The starting design was a 125-residue nanobody set against a response regulatory domain-containing protein from Pseudomonadota. Residues are numbered sequentially along each chain, not by an antibody scheme.

Target sequence: MPIPAFLVEDSAVIRKNLIPTLAELAGVSVIAFAEGQADALEWLRSHDGQWQLVIVDLFLKEGSGLGIIAECKQKRPLAPVVVLTNYATADMRRRCLELGADAFFDKSSQLEEFFSYCEQHFVN

Starting nanobody: DVQLVESGGGSVQAGGSLRLSCAASGKGLSLHSYGWFRQAPGKEREGVAAGVAGTGSTYYADSVKGRFTVSLDNAENTVYLQMNSLKPEDTALYYCAAKDVPIYYSGGFVAKLYWGQGTQVTVSS

In silico complex, binder last:
Amino acid sequence: MPIPAFLVEDSAVIRKNLIPTLAELAGVSVIAFAEGQADALEWLRSHDGQWQLVIVDLFLKEGSGLGIIAECKQKRPLAPVVVLTNYATADMRRRCLELGADAFFDKSSQLEEFFSYCEQHFVN
Amino acid sequence: DVQLVESGGGSVQAGGSLRLSCAASGKGLSLHSYGWFRQAPGKEREGVAAGVAGTGSTYYADSVKGRFTVSLDNAENTVYLQMNSLKPEDTALYYCAAKDVPIYYSGGFVAKLYWGQGTQVTVSS
């Protein structure tokens, strides 16, 4: 069965490519998405128990992916929260890890690793 | 590689207490997040309690809030579950789960999830 995932990504172009690829290559079904922190947190709070994976970009037009990681991990410390971002600095990696993120991938150079992680980590 | 070994299970009368331990072993081990799950016969596995080492945040299932306490001893890489005021409904196989310090690579990291074999808790009325 596909893994139900929530995606936080503000680029429609990226979503149009990423969502089908997640389904085809990793068995991940994106059941909803948000473009900013406030909408993401509202969805996650009202759909607790319906998602098993969160994929979050750190750089958003509204808010920050860091706040989303913190909220997800406060509620479900062992649920997979995966960062996929173009803002892959050493400082951001360290902050994400401290907040409890489970994986961190550079969108521009580590997409193959990201898809492989999504497939293997959630052996359905 | 990381091994998780649970201990401290057993039989106890309702109202009693037990302390479960989960010893994690492996080279360079530092636990990133941790928790306890349980599964009773004929039921789905459910999360009981969990924590994030970096923030100190903890989670408890509604059915155990106020009775159970999860904790991590970083120096000993050991996760504990203190179970007080036990009820027959707490009878289950209890599993430890934990994530190690991530494997760092250029531009990213991955934290692996490990599971223990489980320890039985039986609460009689």

CDR3 lay along a target strand, where binder F109 packed among target R93, L97 and A101 to F104. Binder K99 formed a salt bridge with target D102, CDR2 rested on the target stretch from K73 to L78, and H32 in CDR1 touched target L97 and G100. All structures and changes in binding described here were computed, and none was confirmed by measurement. Each variant was built on, and compared with, the best design so far, termed the incumbent.

## G54Y

The G54Y variant was predicted to bind the target less well. The CDR2 glycine had only grazed target E98, and with tyrosine there the complex could not be modelled reliably. The ring may have been too bulky for the site.

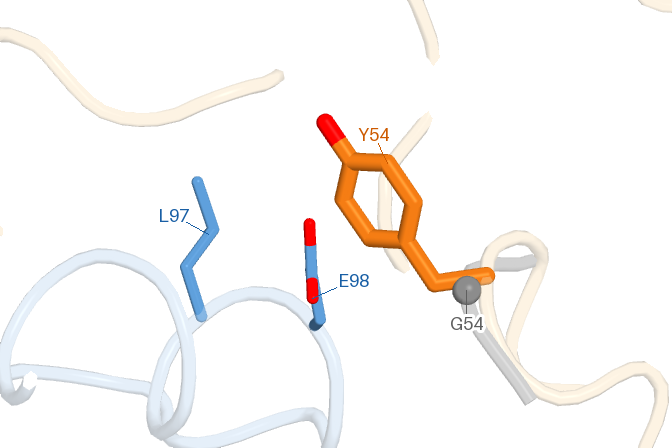
G54Y near target L97 and E98, with the old side chain gray, the new one orange and target residues blue. In every panel, a dashed line is a polar contact in that particular model; the text counts only contacts that most of the models share.

## Y59H and V110P

Set against the incumbent, the Y59H/V110P variant showed superior predicted binding, and both mutations were retained. In CDR2, histidine preserved the tyrosine's packing on target K75 and P77. In CDR3, proline kept target Y117 but exchanged F105 for A103. Binder H32 gained a hydrogen bond to the target G100 backbone, while binder F109 lost its backbone bond with target F104. Neither mutation could be credited alone.

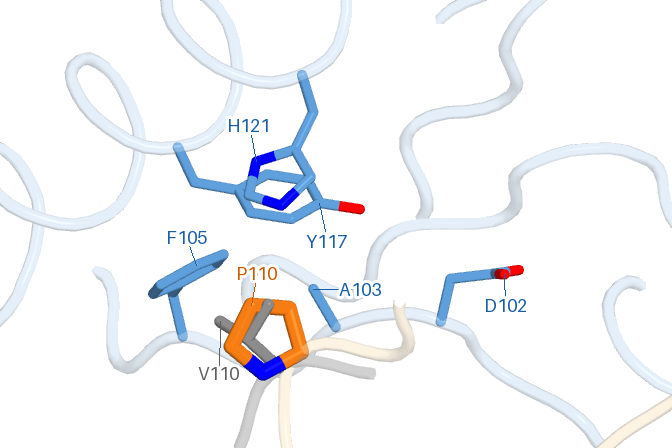
V110P beside target A103, F105 and Y117.

## S30R and P110R

With S30R and P110R, binding was expected to be better, and this variant became the incumbent. Position 30 in CDR1 made no lasting contact before or after. Arginine 110 packed on target F105 and Y117, rings that plausibly suited its long side chain and flat charged end. Binder F109 recovered its backbone bond, A111 gained one to target Y117, and A50 gained packing on target L78.

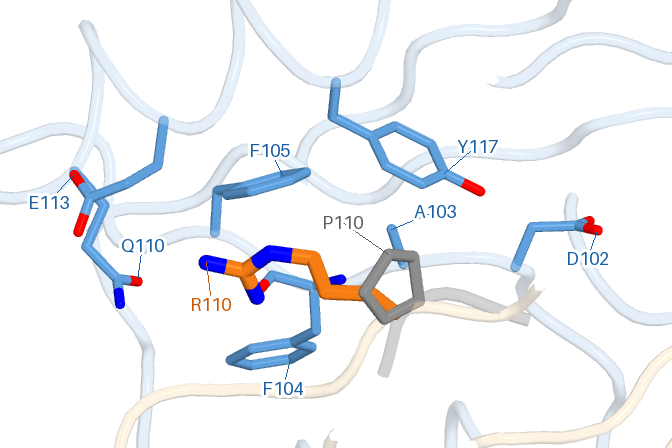
P110R beside target F105, E113 and Y117.

## Y104T and Y105R

The Y104T/Y105R mutant appeared neutral in predicted binding and was not adopted. These CDR3 tyrosines had, respectively, packed on target L97 and bonded through the backbone to target R93. Neither replacement held a steady contact, and binder F109 again lost its backbone bond, so these interactions seemed dispensable here.

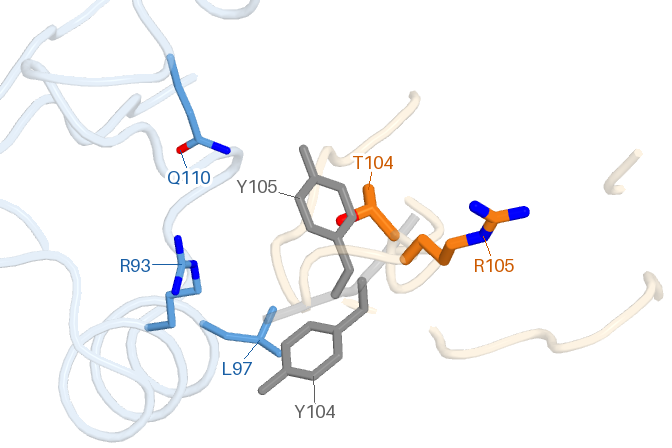
Y104T and Y105R near target R93, L97 and Q110.

## S33L and G108L

Combining S33L with G108L gave a much looser predicted binder than the incumbent. Both small residues had scarcely reached the target. Leucine 33 in CDR1 now packed on target G100, and leucine 108 in CDR3 on target F105. However, binder H32 lost its bond to target G100, while binder K99 and R110 lost packing, suggesting that added bulk displaced better interactions.

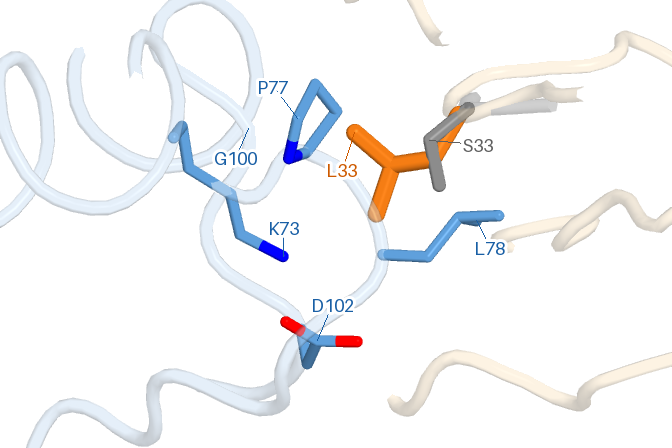
S33L near target P77, L78 and G100.

## H32Y

The binder was changed by H32Y, and severe impairment of binding was predicted. Histidine had hydrogen-bonded to the backbone of target G100 and A101, whereas tyrosine yielded no credible pose. The larger ring, lacking histidine's nitrogens, probably could not reproduce that close polar fit.

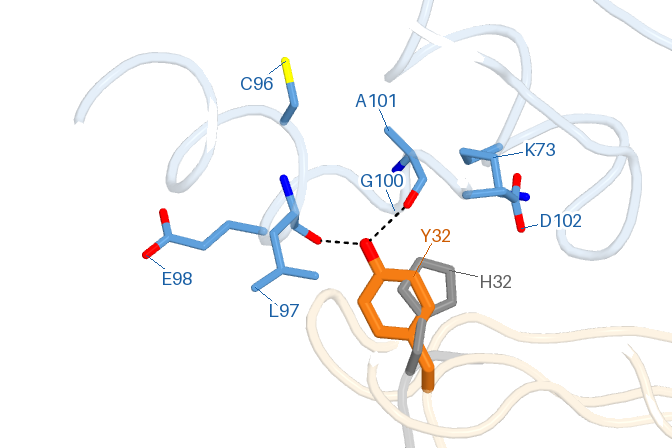
H32Y beside target G100, A101 and D102.

## S106L and R110F

The S106L/R110F variant was predicted to bind more weakly. In CDR3, the backbone bond from position 106 moved from target R93 to Q110. Phenylalanine 110 packed on target A103, Y117 and H121 but left F105, and binder A111 lost its bond to target Y117. More hydrophobic side chains thus offered no advantage in this pairing.

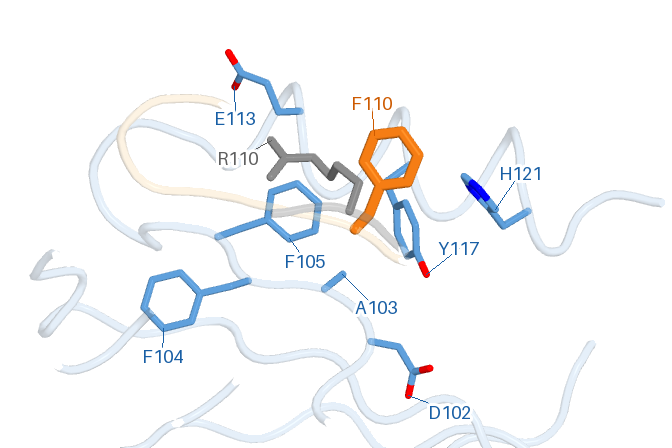
R110F among target A103, F105, Y117 and H121.

## Y34F and G54S

Against the incumbent, Y34F with G54S was superior in computed binding, and both were carried forward. Position 34 in CDR1 only brushed target L78 with either ring. Serine 54 packed on target E98 and hydrogen-bonded to its backbone, although binder K99 lost packing on target D102. A small hydroxyl may have fitted where tyrosine had not, but the serine was not tested alone.

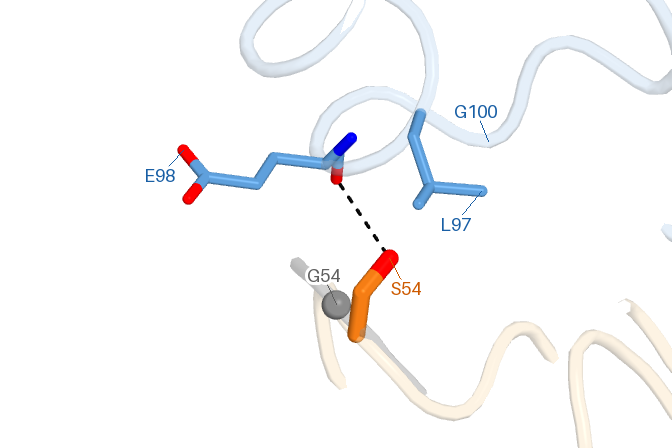
G54S near target L97, E98 and G100.

## A50L

With A50L, binding was expected to be far poorer. The CDR2 alanine had packed on target P77 and L78, and leucine left the binder without a dependable pose. The site probably had room for little more than a methyl group.

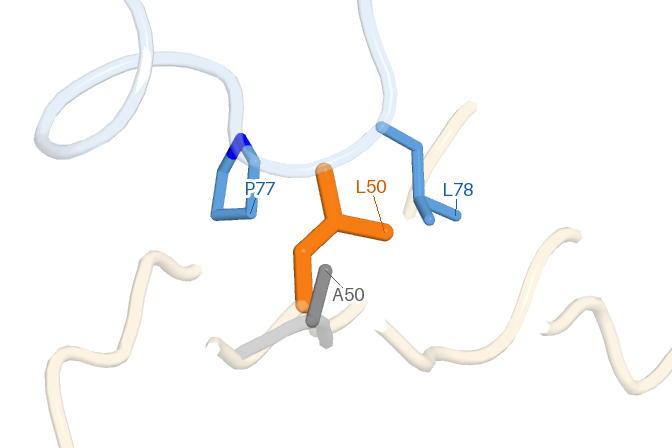
A50L against target P77 and L78.

## H32Y and S57N

The H32Y/S57N mutant looked like a large step backward in predicted binding. Histidine had bonded to the backbone of target G100 and A101, while serine 57 in CDR2 had merely skimmed target Q74. The mutant could not be placed with confidence. H32Y alone had done the same, so little was learned about asparagine.

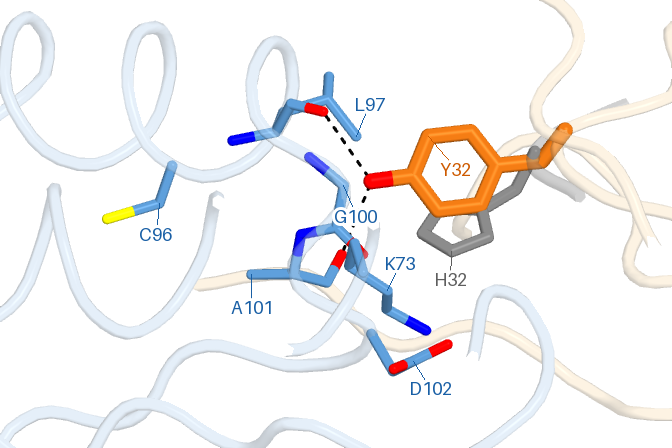
H32Y near target L97, G100, A101 and D102.

## D100F

Evaluation of D100F gave a tighter predicted binder, which replaced the incumbent. Neither residue at this CDR3 position made steady contact with the target, though binder Y105 gained packing on target L97. Losing the charge or adding the ring may have altered the loop's shape, but the contacts did not establish a cause.

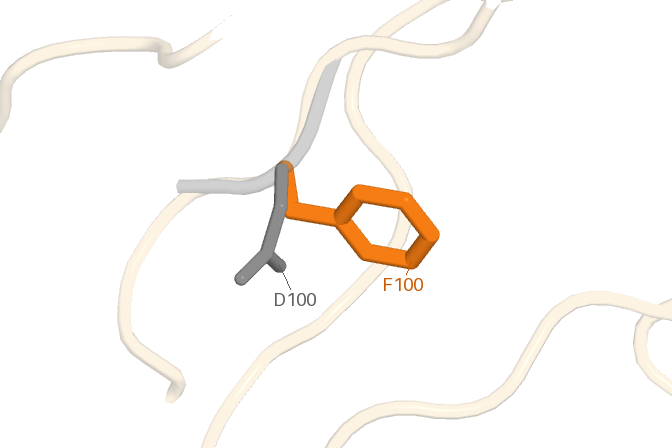
D100F, with no target residue close enough to be drawn.

## S57D and F109M

The binder received S57D and F109M, and predicted binding was greatly impaired. Aspartate packed on target Q74, which serine had only grazed. Methionine retained the backbone bond and most of the phenylalanine's neighbors, losing target D102. A flexible chain may have filled this site less well than a flat ring, though the aspartate could also have been responsible.

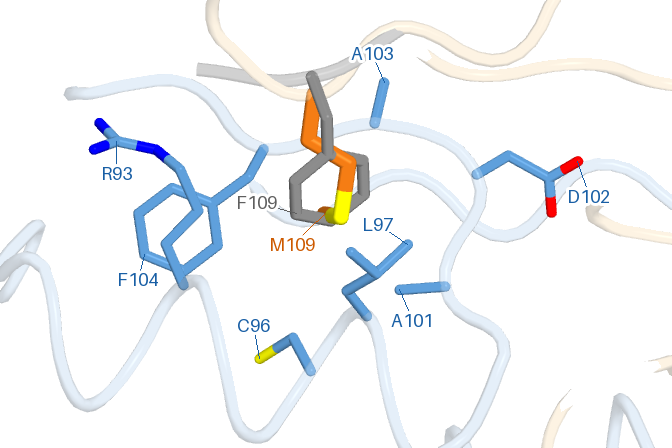
F109M among target R93, L97, D102 and F104.

## S33Q and F109W

The S33Q/F109W variant was predicted to bind far worse. Glutamine gained a hydrogen bond to the target G100 backbone, and the packing of binder H32 shifted. Tryptophan kept all the phenylalanine's neighbors and bonded to the backbone of target A101 and D102, but lost the backbone pairing with target F104. Either enlargement may have strained the fit despite the new bonds.

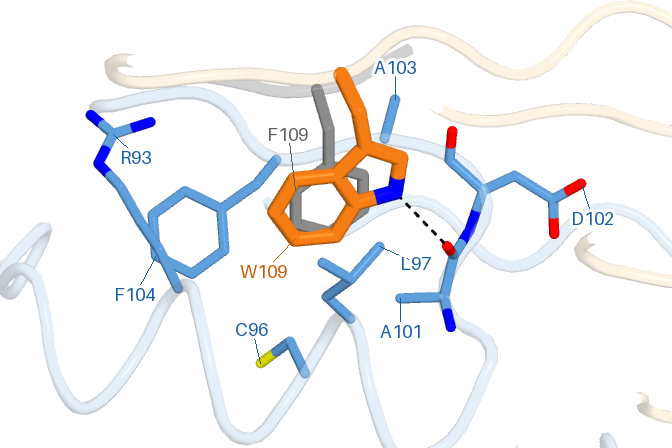
F109W among target A101, D102, A103 and F104.

## A50L and F109V

Compared with the incumbent, A50L with F109V was markedly inferior in predicted binding. No trustworthy pose remained to show what became of the packing on target P77 and L78 or around target L97 and F104. A50L alone had been similarly damaging, so the cost of the smaller valine could not be separated.

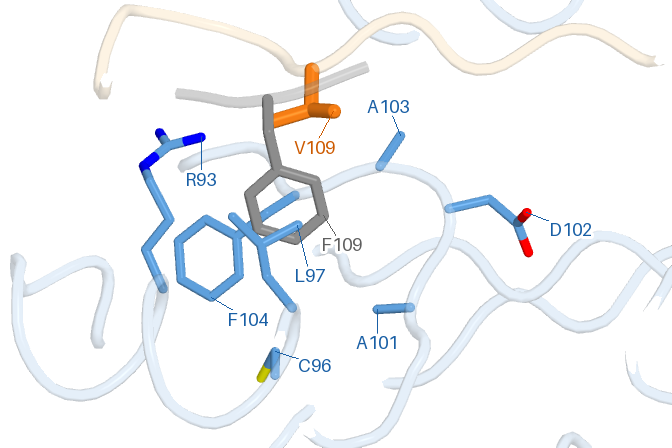
F109V near target C96, L97 and F104.

## S54F and F109L

With S54F and F109L, binding was expected to be much poorer. Phenylalanine 54 packed on target L97 and E98 but gave up the serine's hydrogen bond. Leucine 109 kept the backbone pairing yet no longer reached target C96. Either change could have contributed, and the result agreed with the earlier hint that position 54 disfavored large rings.

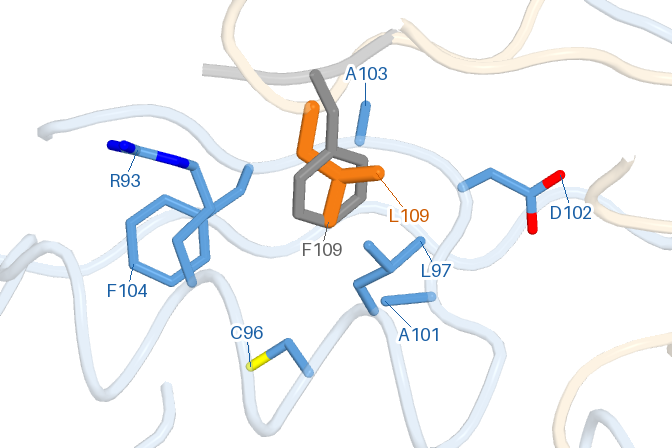
F109L among target R93, C96, L97 and F104.

## T58D and R110H

The T58D/R110H mutant looked like a step backward in computed binding. Position 58 in CDR2 remained marginal, near target Q74. Histidine 110 kept target Y117 but traded F105 for A103, and binder F109 lost contact with target C96. The shorter side chain may have spanned the two target rings less well than arginine.

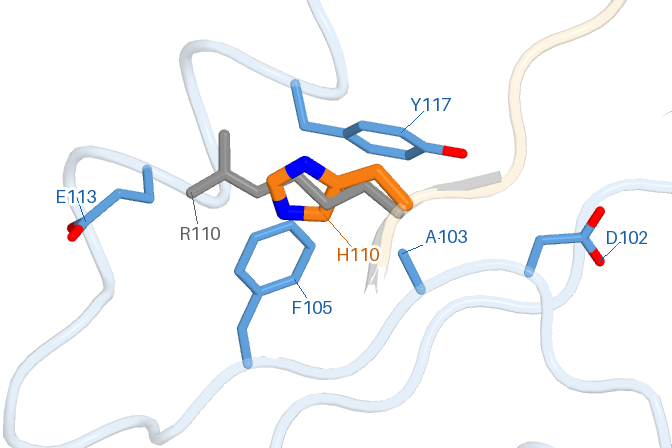
R110H near target A103, F105 and Y117.

## G107R and R110P

Combining G107R with R110P gave a looser predicted binder. Where the CDR3 glycine had brushed target Q110, arginine packed on it and bonded to target S109, but lay near the like charge of target R93. Proline lost target F105, and binder F109 lost its backbone bond, as it had with proline earlier. Charge repulsion and a constrained backbone were both plausible causes.

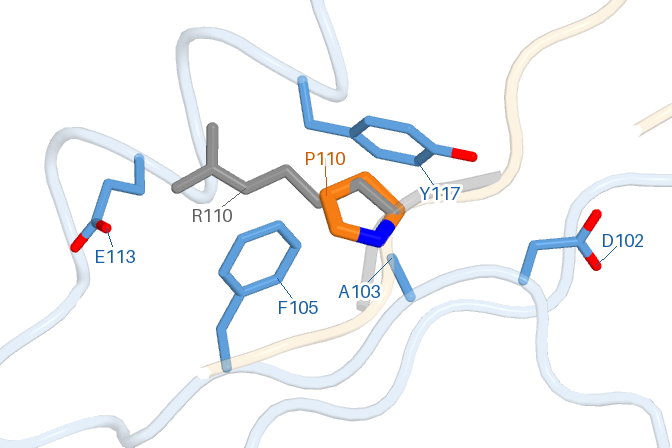
R110P near target F105, E113 and Y117.

## The resulting design and the target's preferences

The best design was the incumbent established by D100F. It carried S30R, Y34F, G54S, Y59H, D100F and V110R, and was predicted to bind far better than the starting design, with a confidently modelled interface.

Final nanobody: DVQLVESGGGSVQAGGSLRLSCAASGKGLRLHSFGWFRQAPGKEREGVAAGVASTGSTHYADSVKGRFTVSLDNAENTVYLQMNSLKPEDTALYYCAAKFVPIYYSGGFRAKLYWGQGTQVTVSS

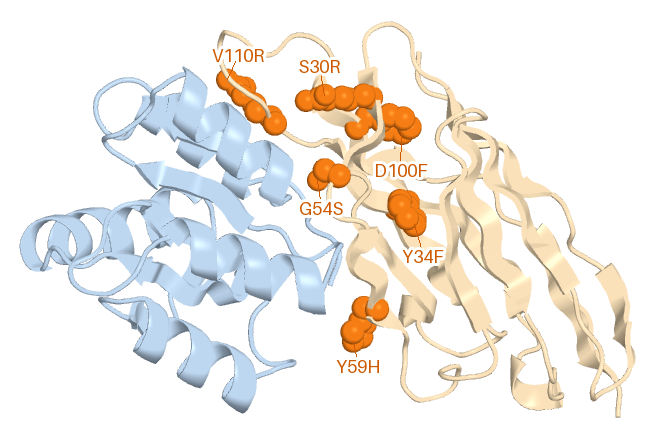
The final complex, with the target pale blue, the binder pale orange and side chains that differ from the start as orange spheres.

The predictions favored a CDR3 laid along the target strand, with binder F109 seated among target R93, C96, L97 and A101 to F104. Every substitution of this phenylalanine accompanied a large decline, although none was tested alone. Arginine at binder 110, lying on target F105 and Y117, was preferred with the same caveat. Binder K99 supplied the positive partner for target D102, and A111 supplied backbone bonds, but neither was varied.

Elsewhere, the predictions favored compact side chains: histidine at binder 32 for the backbone of target G100 and A101, alanine at 50 against target P77 and L78, and serine at 54 for target E98. Phenylalanine was preferred to aspartate at binder 100 despite making no steady contact. The clearest things to avoid were tyrosine at 32, leucine at 50 and large rings at 54. Added bulk at binder 33, 107 or 108 was also suspect, since the new contacts it made came with weaker predicted binding.